Student: The target is a DUF2188 domain-containing protein from Cupriavidus.

Target sequence: MVQNRNLHVVYDGTKWAIAEEGIGRVASNLELAKAIAIATSLAVARGILIYVHEKDGCIAKRVDFRGPLDLREKNVP

Starting minibinder: SYPLDLSQFSKKQIRTFAETMLEIVEENRNKPVFLLKYRDFLQEQFNKIPDSKPEHRKDIQRVLSLIAKKLKEAEAAAQ

Folding the sequences together gives this model.
Amino acid sequence: MVQNRNLHVVYDGTKWAIAEEGIGRVASNLELAKAIAIATSLAVARGILIYVHEKDGCIAKRVDFRGPLDLREKNVP
Amino acid sequence: SYPLDLSQFSKKQIRTFAETMLEIVEENRNKPVFLLKYRDFLQEQFNKIPDSKPEHRKDIQRVLSLIAKKLKEAEAAAQ
Repeated sequence: MVQNRNLHVVYDGTKWAIAEEGIGRVASNLELAKAIAIATSLAVARGILIYVHEKDGCIAKRVDFRGPLDLREKNVP
Repeated sequence: SYPLDLSQFSKKQIRTFAETMLEIVEENRNKPVFLLKYRDFLQEQFNKIPDSKPEHRKDIQRVLSLIAKKLKEAEAAAQ
């Protein structure tokens, strides 16, 4: 069974969407700022990661809610 | 990984972000663990916003103020 956990904020060519790994788009037609806000609330609630993509599809930002926020990113190779 | 940096948002983007966050805080007003994590995230983001962007700081401060209010209300309700 695949763990369908992390969220991606992705650009579709006109607007932004939130996609859940293994599921697909769970929200669409969003401004970037709103997409990030909504994805953050879901990630806090679920204790998971968010990946924010650039418009070209490259992942630019990773925000980790799996543990205390003050401990995130301390030793990521 | 790259940290999120709200200072790179336009004035419109930060306004939209803050308004969305205000709705989310209200929806979760009775969940203090959620609100504490949300506050910690937003405080970290707020600390990165330079004094030269007062509108950004004001918009995020409004969300932080609402979180503080809801945490006080949730604490009172729990006795």

Tutor: Every structure and outcome here is predicted, and none comes from a measurement.

Student: Would Leu4Gln with Phe17Tyr count as an affinity-maturing change to the binder?

Tutor: No, it erodes predicted affinity severely, so the starting design remains our reference. Leu4, in the binder's opening loop, rests against target Ile36, while polar glutamine finds no lasting partner. In helix 1, Tyr17 keeps the old ring's contacts with target Ile36 and Ala37 but loses Ala33, and the binder shifts. Losing a hydrophobic anchor may be the cause, though this candidate cannot separate the mutations.

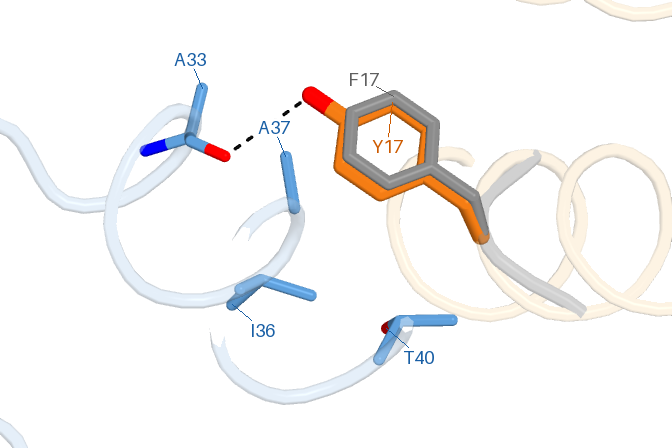
Phe17Tyr with the old binder laid onto the new pose, showing the old side chain in gray, the new in orange, and target Ala33, Ile36, Ala37 and Thr40 in blue. Dashes in these pictures mark polar contacts in a single prediction; the text goes by what most predictions agree on, which may be fewer bonds.

Student: I need a binder at least as good as the reference. Does Thr16Gly clear that bar?

Tutor: No, it is predicted to fall short. Thr16 in helix 1 sits against target Ala33, and glycine gives up that contact. Its flexibility may also loosen the helix.

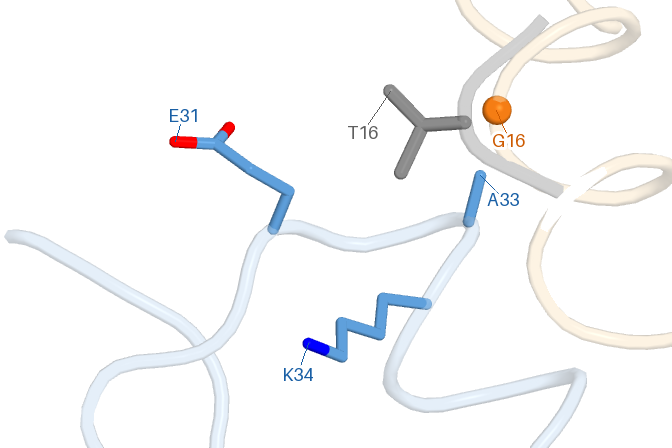
Thr16Gly beside target Glu31, Ala33 and Lys34.

Student: Does Phe34Ile strengthen or weaken the complex?

Tutor: Neither, in the predictions, so the reference stays. Phe34 in helix 2 covers target Ser41, Val44 and Ala45, while isoleucine reaches only Ala45. A smaller hydrophobic side chain apparently suffices here.

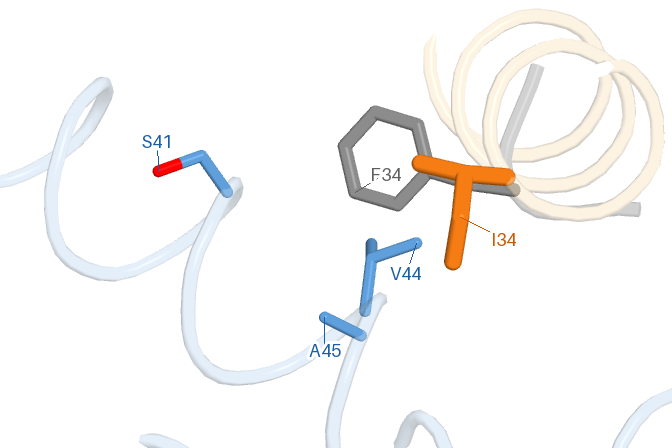
Phe34Ile beside target Ser41, Val44 and Ala45.

Student: Would Phe9Trp with Lys12Gly mature affinity?

Tutor: No, computed affinity drops sharply. The binder's loop residue Phe9 lies against target Ala33 and Ile36, but tryptophan meets Thr40 and Ser41 as the binder docks differently. In helix 1, Lys12 has no stable partner, and glycine only grazes target Pro68. The bigger ring may not fit the original site, or glycine may unsettle the helix.

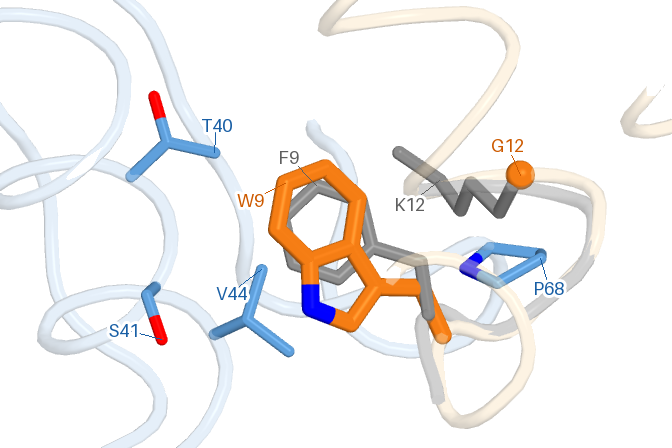
Phe9Trp and Lys12Gly with target Thr40, Ser41, Val44 and Pro68, the old binder laid onto the new pose.

Student: Is the candidate with Tyr38Leu and Ala74Leu at least as good as the reference?

Tutor: No, it is predicted to fall far short. Tyr38 in helix 2 spans target Thr40, Ser41 and Val44, whereas Ala74 in helix 3 makes no lasting contact. The candidate cannot be placed reliably on the target, so its contacts are unknown. Losing the tyrosine is the likelier cause, but that is an inference.

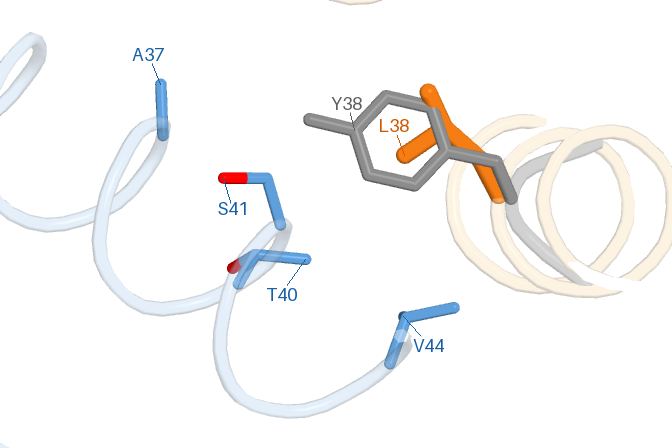
Tyr38Leu laid onto the earlier design's pose, with target Ala37, Thr40, Ser41 and Val44.

Student: Do Gln13Glu and Lys70Tyr strengthen or weaken the complex?

Tutor: They weaken the modelled complex. Position 13 in helix 1 only brushes target Leu32 and Ala33 with either side chain, and position 70 in helix 3 has no regular partner before or after. The contacts do not explain this loss.

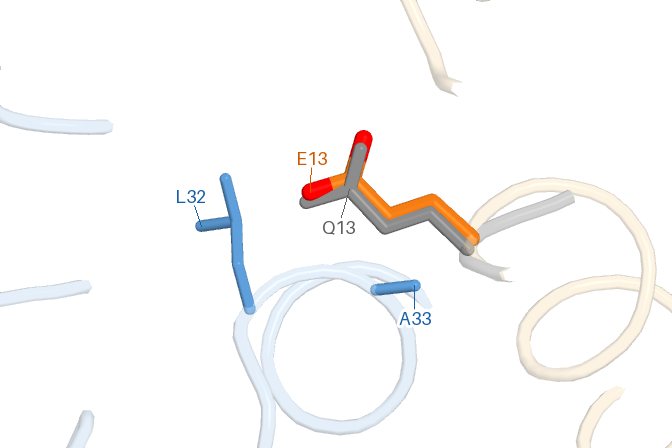
Gln13Glu beside target Leu32 and Ala33.

Student: Would Tyr2Lys with Val33Arg be affinity-maturing?

Tutor: Yes, it raises predicted affinity, and this candidate becomes the reference. Binder Tyr2 leans on target Lys61, whereas Lys2 forms backbone-to-backbone hydrogen bonds with Ala60 and Arg62 in that target strand. Binder Ser1 and Leu4 also gain backbone hydrogen bonds to Arg62, and Ser1 moves its packing from target Arg62 to Lys61. Position 33 in helix 2 engages nothing consistently either way. The gain plausibly comes from the loop lining up along the strand, although neither mutation is tested alone.

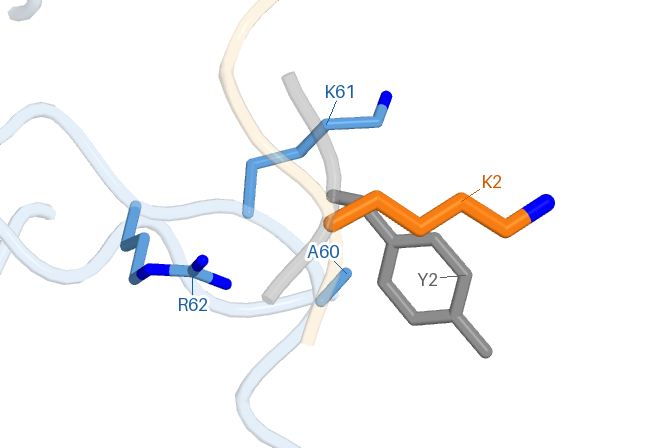
Tyr2Lys beside target Ala60, Lys61 and Arg62.

Student: Does Thr20Glu clear the bar set by this new reference?

Tutor: Yes, it is predicted to surpass it, and the reference now carries Glu20 too. Thr20 in helix 1 touches only target Ala37, while glutamate extends to Lys34 and Ile38. That reach seems to outweigh the loss of hydrogen bonds from binder Ser1 to target Arg62 and binder Tyr38 to target Thr40. A negative charge may also suit the nearby lysine, though no salt bridge appears.

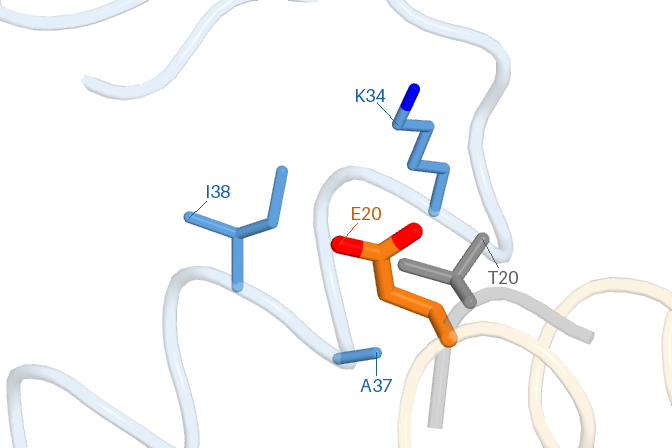
Thr20Glu beside target Lys34, Ala37 and Ile38.

Student: Do Lys37Leu and Tyr38Lys make the complex stronger or weaker?

Tutor: Much weaker, by prediction. In helix 2, Leu37 keeps the lysine's contact with target Val44 but loses Glu73. Binder Lys38 hydrogen-bonds to target Thr40 and Ser41, yet gives up the tyrosine's hold on Val44. Both candidates lacking Tyr38 fare badly, suggesting that its broad ring matters, though each carries a second mutation.

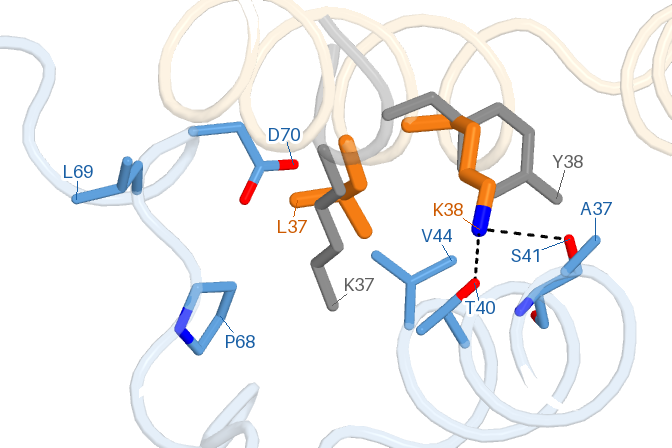
Tyr38Lys and Lys37Leu with target Ala37, Thr40, Ser41, Val44, Pro68, Leu69 and Asp70.

Student: Would Phe41Met count as affinity maturation?

Tutor: No, it erodes expected affinity greatly. Phe41 in helix 2 nestles against target Thr40, Val63 and Phe65. Methionine misses Val63, and binder Ser1 also slips off target Lys61. A flexible chain probably fills this hydrophobic patch less well than a flat ring.

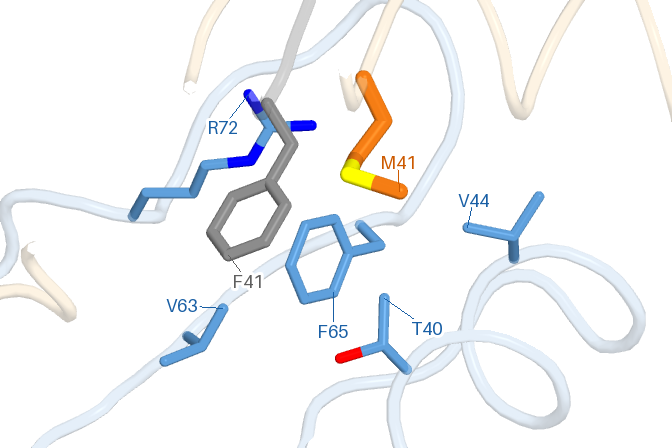
Phe41Met among target Thr40, Val44, Val63, Phe65 and Arg72.

Student: Does Leu36Trp with Asp40Thr at least equal the reference?

Tutor: Yes, it matches it in the predictions, without replacing it. In helix 2, Leu36 has no lasting partner, while tryptophan reaches target Glu73. Binder position 40 trades a salt bridge with target Arg72 for a hydrogen bond to Glu73. Binder Ile24 also picks up target Ile38, and binder Tyr38 regains its hydrogen bond. The gains may simply offset the lost charge pair.

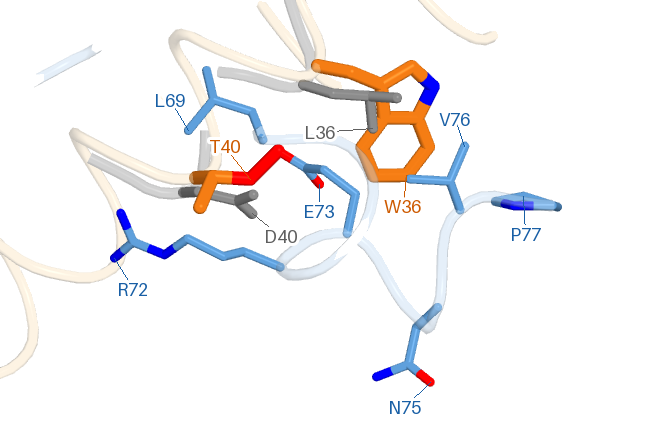
Leu36Trp and Asp40Thr with target Leu69, Arg72, Glu73, Asn75, Val76 and Pro77.

Student: Does Phe17Val strengthen or weaken binding?

Tutor: It weakens predicted binding. The binder's Phe17 lies across target Ile36 and Ala37, but valine touches only Ala33, which binder Phe9 now loses. Valine seems too short to cover this face of the target helix.

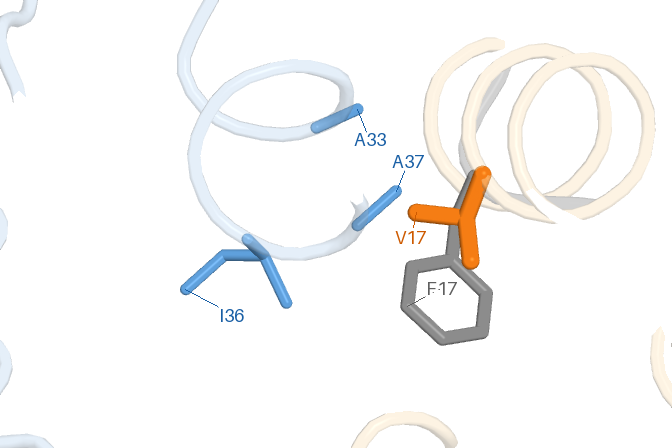
Phe17Val beside target Ala33, Ile36 and Ala37.

Student: Is Asp40Tyr an affinity-maturing mutation?

Tutor: No, computed affinity stays flat, and the reference keeps Asp40. Tyrosine exchanges the salt bridge to target Arg72 for contact with Leu69. Binder Lys37 gains target Phe65 and binder Ile24 gains target Ile38, while binder Leu4 leaves target Ile36. The salt bridge again looks replaceable when other contacts form.

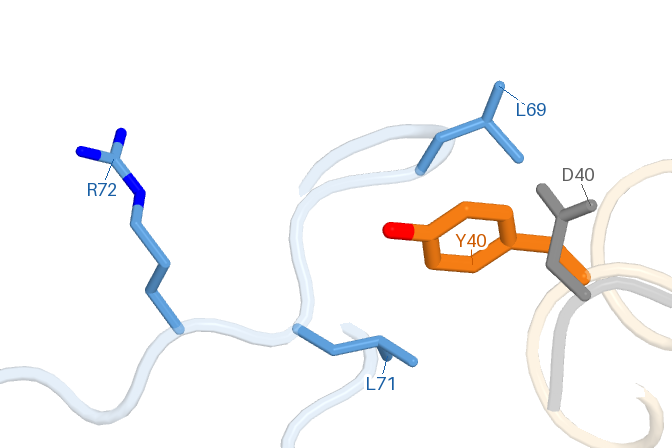
Asp40Tyr beside target Leu69, Leu71 and Arg72.

Student: Does the candidate with Ile24Leu and Arg33Gly meet the reference's standard?

Tutor: Yes, it is predicted to match it, though it is not carried forward. Either side chain at position 24 in helix 1 meets target Ala37 and Ser41, as suits a conservative swap, and binder position 33 still has no partner. Binder Lys37 gains a hydrogen bond to the backbone of target Phe65, while binder Ser1 and Glu20 lose some packing.

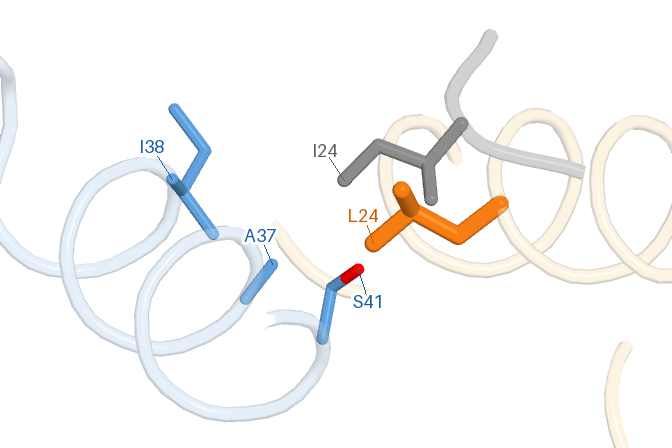
Ile24Leu beside target Ala37, Ile38 and Ser41.

Student: Does Phe41Val tighten or loosen the complex?

Tutor: It loosens the modelled complex severely. Valine retains target Phe65 but loses the ring's contacts with Thr40 and Val63. As with methionine, being hydrophobic is apparently not enough without the ring's size and shape.

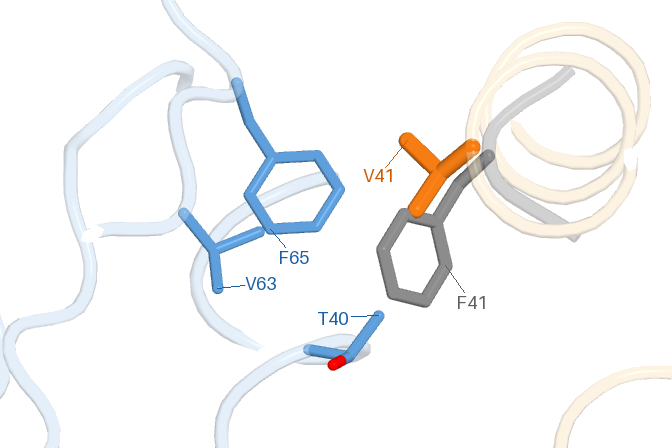
Phe41Val beside target Thr40, Val63 and Phe65.

Student: Would Phe17Tyr with Arg33Ile mature affinity?

Tutor: No, predicted affinity stays level, and the reference stands. Binder Tyr17 covers target Ile36 and Ala37 just as phenylalanine does, and binder position 33 remains unengaged. Extra contacts from binder Ser1, Ile24 and Tyr38 bring no clear benefit. Since tyrosine is tolerated here, Leu4Gln becomes the likelier cause of the first candidate's loss, although the surrounding sequences differ.

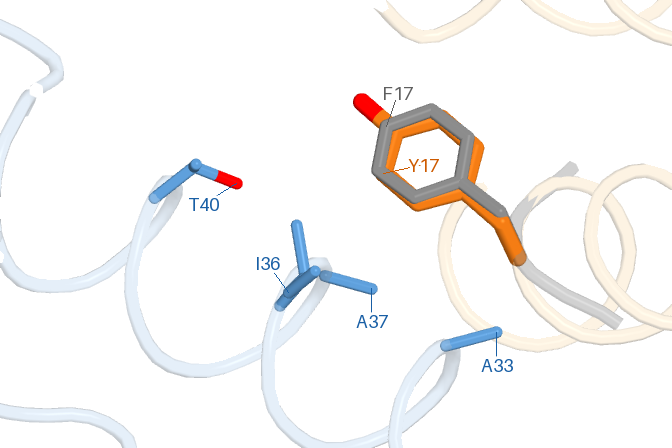
Phe17Tyr beside target Ala33, Ile36, Ala37 and Thr40.

Student: Which design comes out best overall?

Tutor: The predictions favor the starting binder with Tyr2Lys, Thr20Glu and Val33Arg, whose interface is modelled with confidence.

Final sequence: SKPLDLSQFSKKQIRTFAEEMLEIVEENRNKPRFLLKYRDFLQEQFNKIPDSKPEHRKDIQRVLSLIAKKLKEAEAAAQ

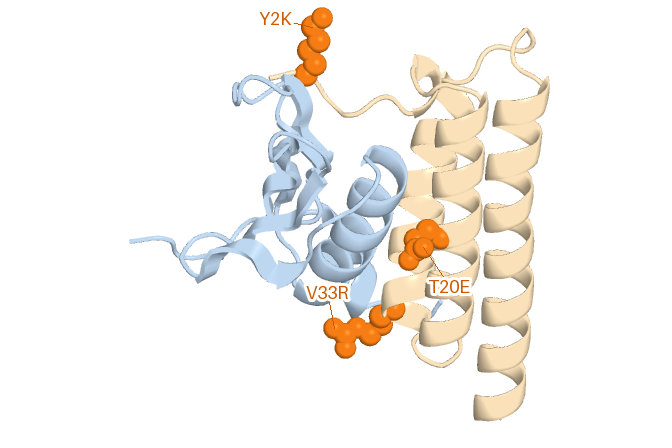
The whole final complex, with the target in pale blue, the binder in pale orange and the side chains that differ from the start as orange spheres.

Student: What does this target want from a binder?

Tutor: The predictions favor aromatic rings at the heart of the interface: Phe41 against target Thr40, Val63 and Phe65, phenylalanine or tyrosine at 17 over target Ile36 and Ala37, and probably Tyr38 against target Ser41 and Val44. Around these, they favor Thr16 beside target Ala33, a far-reaching glutamate at 20, and an opening loop whose backbone pairs with the target strand, as seen with Lys2. Hydrophobic Leu4 and Phe9 in that loop also look worth keeping, though the evidence comes from paired mutations.

Binder positions 24, 33, 34, 36 and 40 accept the replacements tried with little predicted effect. The changes to avoid are trading the central rings for smaller or flexible side chains, putting glycine at 16 and, less certainly, making position 4 polar or position 9 bulkier.